The starting design was an antibody Fv modelled against ubiquitin-like protein 5. All structures and binding changes described here were predicted by a model, not measured.

Target: MIEVVCNDRLGKKVLVKCNTDDTIGDLKKLIAAQTGTHWNKIVLKKWYTIFKDHVSLGDYEIHDGMNLELYYQ

Starting design: VH: QVQLVQSGAEVKKPGSSVKVSCKASGGSFKGKFMNWVRQAPGQGLEWMGGILPLLGDTSYAQKFQGRVTITADKSTSTAYMELSSLRSEDTAVYYCARLIGPVNSISGVLDVWGQGTTVTVSS VL: QSVLTQPPSASGTPGQRVTISCSGSSSNIGASGVNWYQQLPGTAPKLLIYDNNKRPSGVPDRFSGSKSGTSASLAISGLQSEDEADYYCAADDESEEVSVFGGGIKLTVL

A model of the two together, with the target as the first chain:
């Protein structure tokens, strides 16, 4: 169980508890539940990487307390 | 223990290309961002770009955009930096560097460095 | 010209405390953690401080870091002759999505 910090362009933080075995798609669904958006309209990135839905958090080495950039398309 | 071992020194002519390798051992490779940093004689450190080997996502400093190509081979845990159209001012030591251990919420921590590869560009 | 600004040199005598500064902007030091690298003559840089004030295993506690606003500082207490090196600050710039370094500061131990 880790907690990820998703920061939107307005400076709002969305904190999500998840597992490293979850996919990016699973994380987007958790964010969608908290924000009232559709999960498929969410883009997550970190610096140089736009995270792909089918890849696990563990494969991207996303760790506890990591900040992710949150965008809506 | 993570180690980064780079290819040997190179002497190149202006207009040619150089490709430097960086082999990682002792840790995971594909999920860690591999950076390339150079240092001209008597000068400071200059970030060139890097790659996340998992899916090949790259980032390049604007100064090198169009001349640098960074690639990775997950099967050999090796990253490559190729710099084309070489000039005398490209004479430098080229380092690879990457993250190891727990990374906090901020990326860009260059925890392990390769030994450096000297590239000399002269006619 | 480096994106992060460091004075070109500093000096101290053994046993003194020295402070090395680094100035940036809201998009780099103001938004991201600051890392410090030590480069001894003829060697590759080594990580000295990460995320503003954290020391990797093996770095003596006489090295400390801090950040305030868009400026960062590295302090070295109990200065020793082996501390003579170049010191670089570094941070990610979130607006440009690149890593940036200071120009480096040459520390001389007199």
């Amino acid at each position: 169980m880790i907690e990820v910090v998703c920061n939107d362009r307005l400076g709002k933080k969305v904190l999500v508890k998840c597992n490293t075995d979850d996919t990016i798609g699973d994380l987007k669904k958790l964010i969608a539940a908290q924000t009232g958006t559709h999960w498929n309209k969410i883009v997550l990135k970190k610096w140089y990487t736009i995270f792909k839905d089918h890849v696990s958090l563990g494969d991207y080495e996303i760790h506890d307390g990591m900040n992710l950039e949150l965008y809506y398309q | 223990q993570v180690q980064l071992v780079q290819s040997g020194a190179e002497v190149k002519k202006p207009g040619s290309s150089v490709k430097v390798s960086c082999k990682a051992s002792g840790g995971s490779f594909k999920g860690k961002f591999m950076n390339w940093v150079r240092q001209a004689p008597g000068q400071g450190l200059e970030w060139m770009g890097g790659i996340l080997p998992l899916l090949g996502d790259t980032s390049y400093a604007q100064k090198f955009q169009g001349r640098v190509t960074i690639t990775a081979d997950k099967s050999t845990s090796t990253a490559y930096m190729e710099l084309s159209s070489l000039r005398s001012e490209d004479t430098a030591v080229y380092y690879c560097a990457r993250l190891i251990g727990p990374v906090n919420s901020i990326s860009g921590v260059l925890d392990v460095w390769g030994q450096g590869t000297t590239v000399t560009v002269s006619s | 010209q480096s994106v992060l600004t460091q004075p070109p040199s500093a000096s101290g005598t053994p046993g003194q405390r020295v402070t090395i500064s680094c100035s940036g902007s809201s998009s780099n030091i103001g938004a991201s953690g600051v890392n410090w690298y030590q480069q001894l003559p003829g060697t590759a840089p080594k990580l000295l401080i990460y995320d503003n004030n954290k020391r990797p295993s093996g770095v003596p506690d006489r090295f400390s870091g801090s950040k305030s606003g868009t400026s960062a500082s590295l302090a070295i207490s109990g200065l020793q002759s082996e501390d003579e090196a170049d010191y670089y600050c570094a941070a990610d710039d979130e607006s440009e999505e690149v890593s940036v370094f200071g120009g480096g500061i040459k520390l001389t131990v007199l």

Residues are numbered sequentially along each chain, not by an antibody scheme. The heavy chain supplied most of the interface. In CDR-H1, Phe33 lay against target Trp47 and Tyr48, while heavy Ser28 and Lys32 held target Glu61 by a hydrogen bond and a salt bridge. Three CDR-H2 leucines covered target Thr49, Lys52, Asp59 and Tyr60, and CDR-H3 made backbone hydrogen bonds to target Lys46 and His63. Light Asp92 rested on target Trp47, and light Glu97 paired with target Lys45.

## Trial 1: heavy 55

Heavy L55K lowered computed binding relative to the starting design, which remained the current lead. The leucine had rested against target Lys52, and the variant could not be placed reliably. A lysine here probably brought two positive charges together where a nonpolar side chain had fitted comfortably.

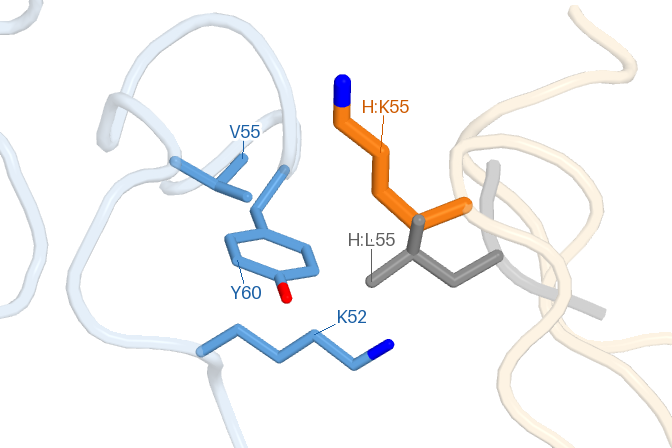
Heavy L55K near target Lys52, Val55 and Tyr60, with the old side chain gray, the new one orange and target residues blue. Throughout, dashed lines are the polar contacts of just the one model drawn; the discussion ignores those that don't recur across predictions.

## Trial 2: heavy 28, 103 and 104

With heavy S28T/V103I/N104T, computed binding fell sharply. Heavy Ser28 had hydrogen-bonded to target Glu61, and heavy Val103 and Asn104 had made backbone hydrogen bonds to target His63. Each change was chemically modest, but the variant had no dependable pose, and the loss could not be assigned to any one of them.

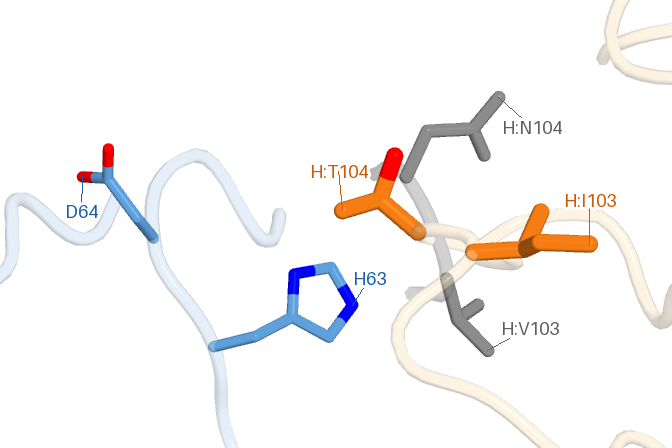
Heavy V103I/N104T near target His63 and Asp64, with the variant laid onto the earlier pose.

## Trial 3: heavy 33 and 57

Heavy F33W/D57L also sent computed binding far down. One change enlarged the ring lying on target Trp47 and Tyr48, and the other removed a charge at the fringe of target Tyr48 and Thr49. The resulting structure was too uncertain to separate their effects.

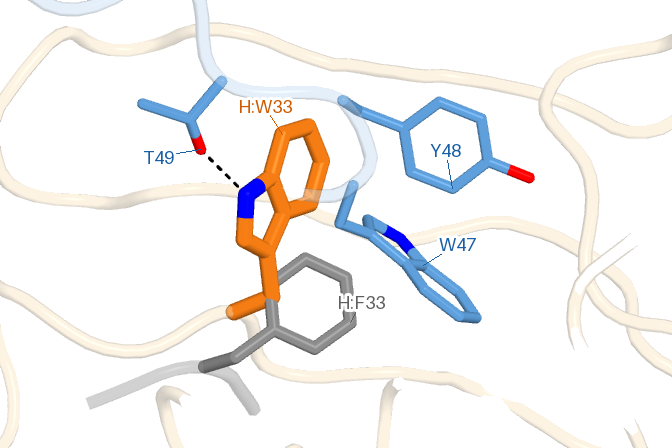
Heavy F33W beside target Trp47, Tyr48 and Thr49.

## Trial 4: heavy 33

Heavy F33W alone left computed binding about the same and was not kept. Where phenylalanine had contacted target Trp47 and Tyr48, tryptophan contacted Tyr48 and Thr49 and hydrogen-bonded to the latter. Heavy Leu99 meanwhile came against target Trp47. Since the larger ring was tolerated, the preceding loss probably came from heavy D57L, alone or in combination.

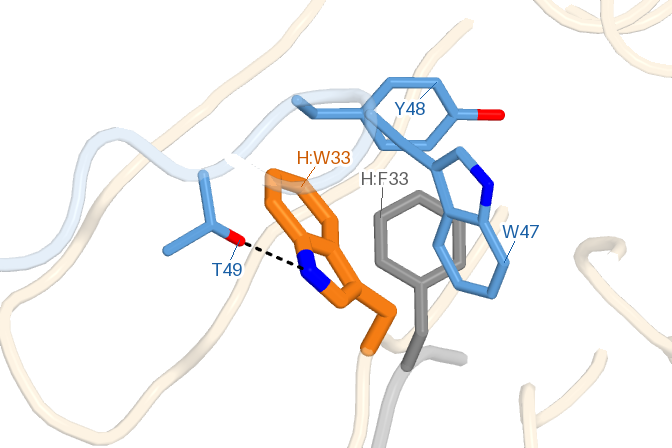
The single change heavy F33W with target Trp47, Tyr48 and Thr49.

## Trial 5: heavy 28, 33 and 104

Computed binding dropped steeply with heavy S28L/F33L/N104R. These changes removed the hydroxyl that had bonded to target Glu61, took an aromatic partner from target Trp47 and Tyr48, and put a long, positive side chain near target His63. Any could have contributed, and no reliable pose emerged to distinguish them.

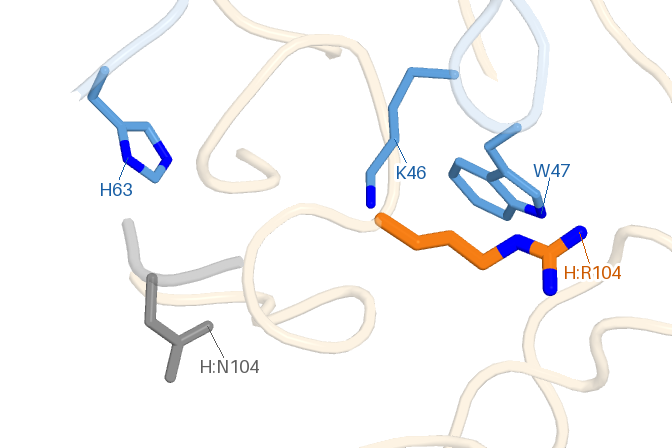
Heavy N104R, overlaid on the earlier pose, near target Lys46, Trp47 and His63.

## Trial 6: heavy 52

Heavy L52F caused a large fall in computed binding. Leucine had fitted against target Thr49 and Tyr60, whereas the variant's placement was uncertain. Both side chains are hydrophobic, so shape was the likelier problem: a broad, rigid ring may not fit where a branched chain does.

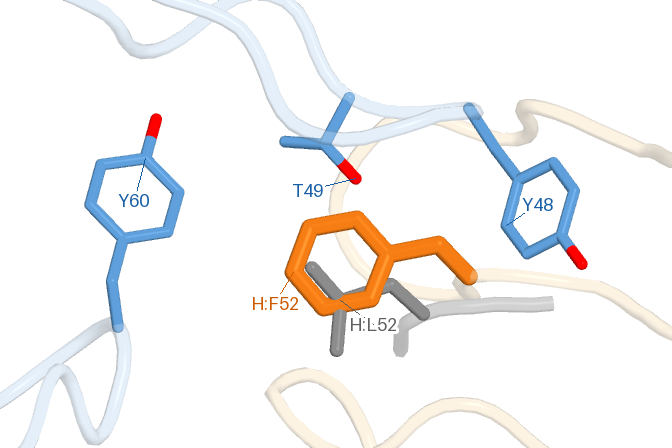
Heavy L52F among target Tyr48, Thr49 and Tyr60.

## Trial 7: heavy 31 and 57, light 97

Combining heavy G31Y/D57Y with light E97D took computed binding far below the current lead. Both tyrosines replaced small residues that had only grazed the target. Light Glu97 had formed a salt bridge with target Lys45 while lying near the like charge of target Glu69, and aspartate has a shorter reach. Crowding and a strained salt bridge were both plausible, but there was no trustworthy structure to check.

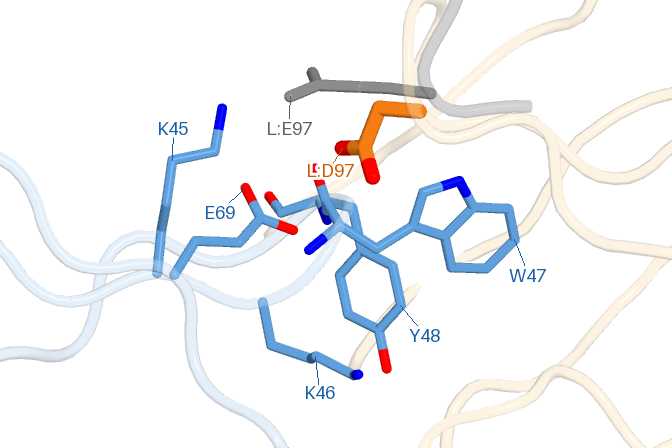
Light E97D, overlaid on the earlier pose, near target Lys45, Tyr48 and Glu69.

## Trial 8: heavy 57 and 105

Heavy D57L/S105H greatly reduced computed binding. Heavy Asp57 had skirted target Tyr48 and Thr49, and heavy Ser105 had made a backbone hydrogen bond to target Lys46. The new contacts could not be established. Every variant lacking the aspartate had so far fared badly, although always with other changes present.

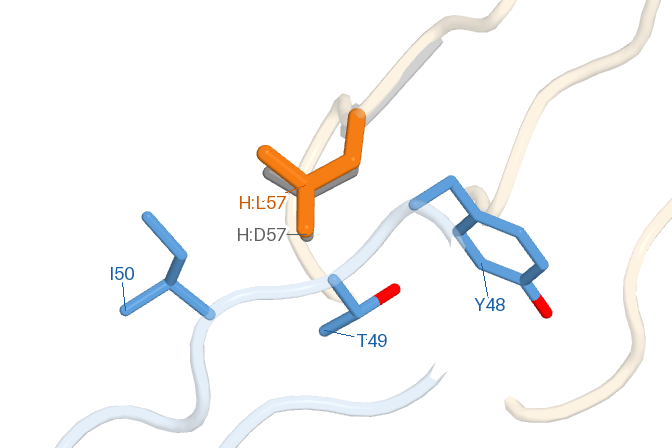
Heavy D57L, overlaid on the earlier pose, beside target Tyr48, Thr49 and Ile50.

## Trial 9: heavy 52 and 104

After heavy L52V/N104F, computed binding was far lower. Valine may have been too short to maintain leucine's contact with target Thr49 and Tyr60, or phenylalanine may have disturbed the loop at target His63. With two changes and an unsettled pose, neither explanation could be preferred.

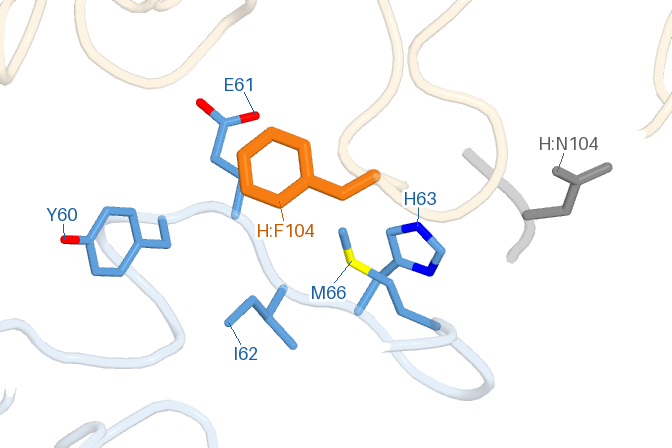
Heavy N104F, overlaid on the earlier pose, near target Tyr60, His63 and Met66.

## Trial 10: heavy 99 and light 94

Heavy L99P together with light E94K raised computed binding, and this variant became the current lead. Neither leucine nor proline at heavy 99 touched the target consistently. Light Glu94 had also lacked a steady contact, while the new lysine just reached target Glu69. Elsewhere, heavy Ile106 settled against target Lys46 and Phe51.

The direct contacts explained little. Proline restricts the backbone and may have reshaped CDR-H3, and reversing a charge may have suited the nearby target glutamate, but neither change was tested alone.

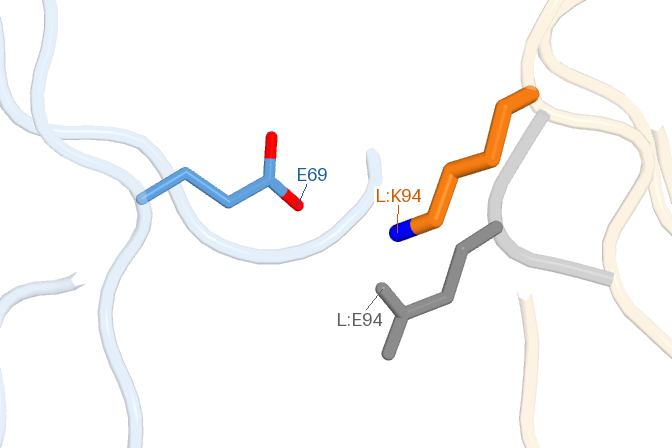
Light E94K near target Glu69.

## Trial 11: heavy 35

On the new lead, heavy N35F brought computed binding down. Asparagine had only brushed target Trp47, whereas phenylalanine pressed against both Trp47 and Tyr48. However, light Glu97 lost its contact with target Tyr48. The added ring may have cost more by displacing neighbours or removing a polar group than it returned in packing.

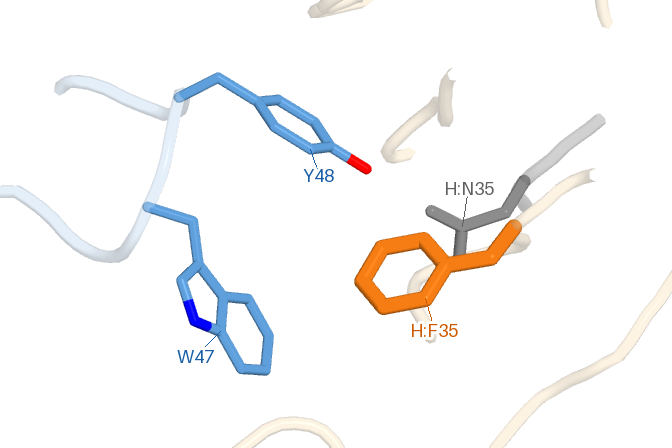
Heavy N35F beside target Trp47 and Tyr48.

## Trial 12: heavy 57

Computed binding went down markedly with heavy D57Y alone. The aspartate had made only glancing contact with target Thr49, too little to explain the loss, and the variant could not be positioned with confidence. Together with the leucine variants, this suggested that a small, acidic residue mattered here, perhaps for loop shape or local charge.

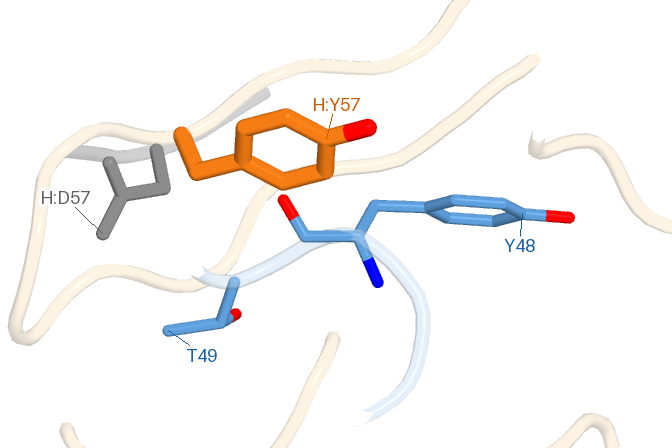
Heavy D57Y, overlaid on the earlier pose, near target Tyr48 and Thr49.

## Trial 13: heavy 108

Heavy G108Q increased computed binding and was carried forward. Glycine had scarcely reached target Trp47, but glutamine lay against both Trp47 and Tyr48, probably filling unused space.

The surroundings shifted too. Heavy Asp57 gained a salt bridge to target Lys52, and heavy Asn104 contacted target Met66 and hydrogen-bonded to the backbone of target Gly65. In exchange, heavy Phe33 and heavy Trp47 lost contact with the target's Trp47, and heavy Ile106 left target Lys46.

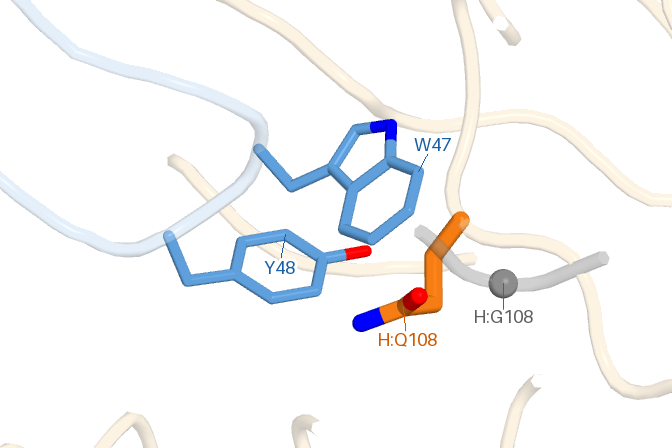
Heavy G108Q beside target Trp47 and Tyr48.

## Trial 14: heavy 33 and 107

Heavy F33L/S107Y cut computed binding severely. In the current lead, heavy Phe33 lay on target Tyr48, and heavy Ser107 made a backbone hydrogen bond to target Trp47. The variant gave no reliable structure. Losing ring-to-ring packing could have been responsible, as could forcing a bulky tyrosine into a closely fitted loop.

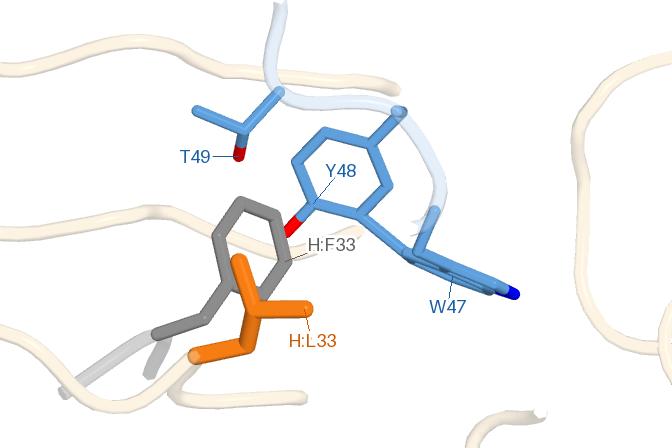
Heavy F33L near target Trp47, Tyr48 and Thr49.

## Trial 15: heavy 33, 103 and 108

Computed binding went up with heavy F33W/V103L/Q108N, which became the current lead. Heavy Trp33 kept the contact with target Tyr48, added target Trp47 and hydrogen-bonded to target Thr49. Heavy Leu103 retained valine's contact with target Trp47 and extended to target Met66. Heavy Asn108 stayed against both target rings and added a hydrogen bond to Tyr48.

Heavy Pro99 also met target Trp47, and heavy Asn104 met target His63, while the heavy Asp57 salt bridge and a backbone hydrogen bond from light Ser99 to target Tyr48 disappeared. A closer overall fit around the rings probably outweighed these losses. Heavy F33W had been neutral in the starting design, and no single change could be credited here.

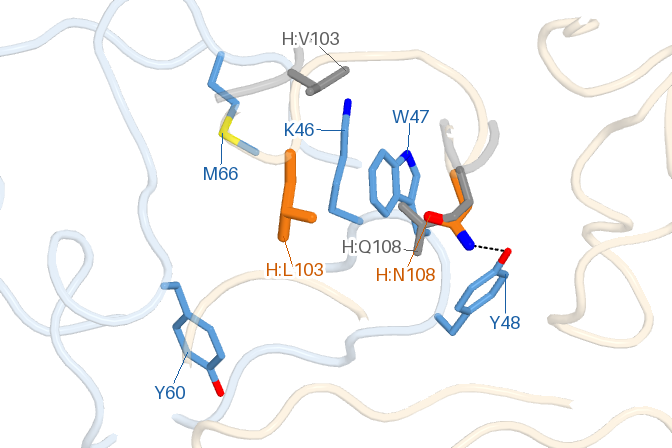
Heavy V103L/Q108N near target Trp47, Tyr48 and Met66, with the old binder laid onto the new pose.

## Trial 16: heavy 55 and 59

Heavy L55V/S59E produced a steep decline in computed binding. The two positions still contacted target Lys52 and Tyr48, respectively, so their direct contacts did not explain it. Farther away, heavy Lys30 lost a salt bridge to target Asp59, heavy Asn104 left target His63, and heavy Ser105 lost a backbone hydrogen bond to target Trp47. Light Ser99 regained its bond to target Tyr48. The shorter side chain or the added charge may have shifted how the whole binder sat.

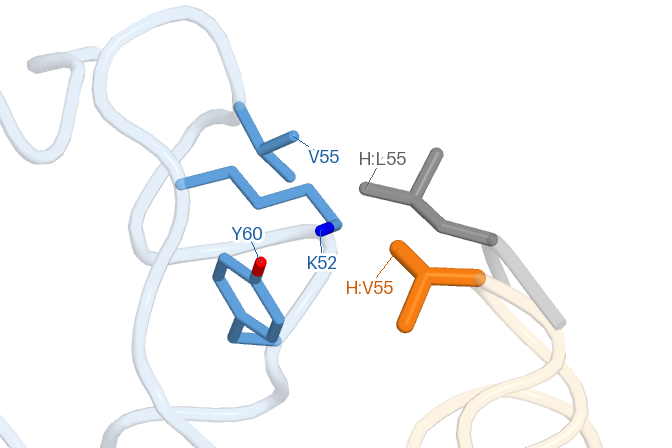
Heavy L55V near target Lys52, Val55 and Tyr60.

## Trial 17: heavy 105

With heavy S105W, computed binding was essentially unchanged, and the current lead stood. Serine had made a backbone hydrogen bond to target Trp47. Tryptophan spread across target Lys46, Trp47, Thr49, Phe51 and Met66 and bonded to the backbone of target Tyr60. Heavy Asn104 and light Asp92 gained hydrogen bonds as well. However, heavy Leu52, Pro99 and Pro102 lost their contacts with target Thr49, Trp47 and His63, respectively, so gains and losses apparently cancelled.

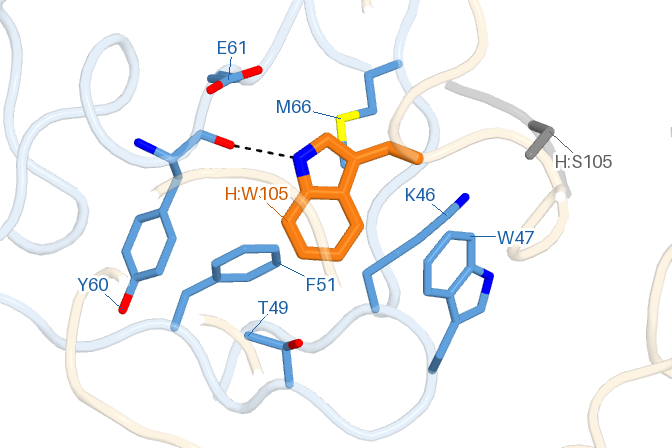
Heavy S105W among target Lys46, Trp47, Phe51, Tyr60 and Met66, with the old binder laid onto the new pose.

## Trial 18: heavy 104

Heavy N104T lowered computed binding and was not kept. Asparagine had rested against target His63, which threonine hardly reached. Threonine is shorter and branches next to the backbone, which may have spoiled the fit. The same change could have contributed to the loss in trial 2.

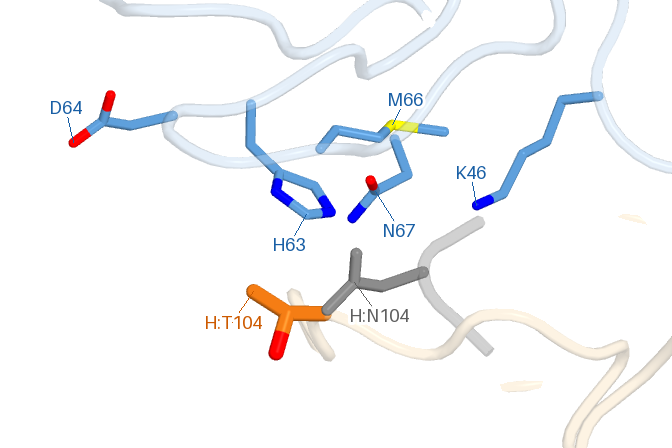
Heavy N104T near target His63, Asp64 and Met66.

## The final design and what the target favors

The best design was the variant from trial 15, carrying heavy F33W/L99P/V103L/G108N and light E94K relative to the start. Its computed binding was far higher than the starting design's, and its interface was predicted with confidence.

Final design: VH: QVQLVQSGAEVKKPGSSVKVSCKASGGSFKGKWMNWVRQAPGQGLEWMGGILPLLGDTSYAQKFQGRVTITADKSTSTAYMELSSLRSEDTAVYYCARPIGPLNSISNVLDVWGQGTTVTVSS VL: QSVLTQPPSASGTPGQRVTISCSGSSSNIGASGVNWYQQLPGTAPKLLIYDNNKRPSGVPDRFSGSKSGTSASLAISGLQSEDEADYYCAADDKSEEVSVFGGGIKLTVL

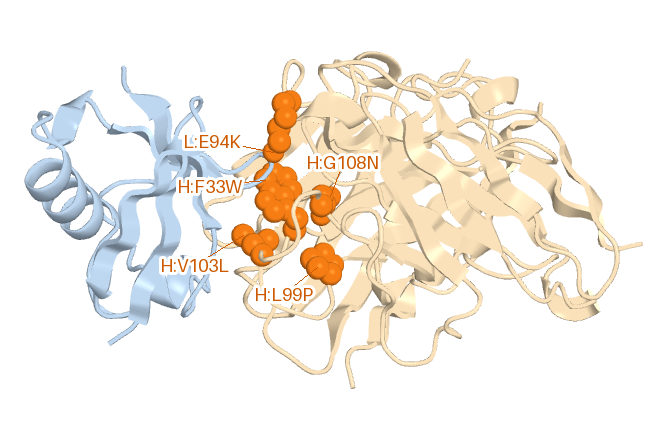
The final complex, with the target pale blue, the binder pale orange and the side chains that differ from the start as orange spheres.

The predictions favor a binder that surrounds target Trp47 and Tyr48. This calls for an aromatic ring at heavy 33, an amide side chain at heavy 108, and backbone hydrogen bonds from heavy 105 to 107. Heavy Pro99 and Leu103 complete the packing, though each arrived with other changes. Nearby, leucines at heavy 52, 54 and 55 suit target Thr49, Lys52, Asp59 and Tyr60, and asparagine at heavy 104 suits target His63. Complementary charges line the rim: heavy Lys30 and Lys32 meet target Asp59 and Glu61, and light Lys94 and Glu97 meet target Glu69 and Lys45.

The predictions disfavor phenylalanine at heavy 35 or 52, lysine at heavy 55, threonine at heavy 104, and a bulky replacement for heavy Asp57, despite its sparse contacts. Leucine at heavy 33 and the pair heavy L55V/S59E are also best avoided, on evidence from combined changes only. Added bulk is not enough to raise computed binding to this target, because the contacts it makes must outweigh those it displaces.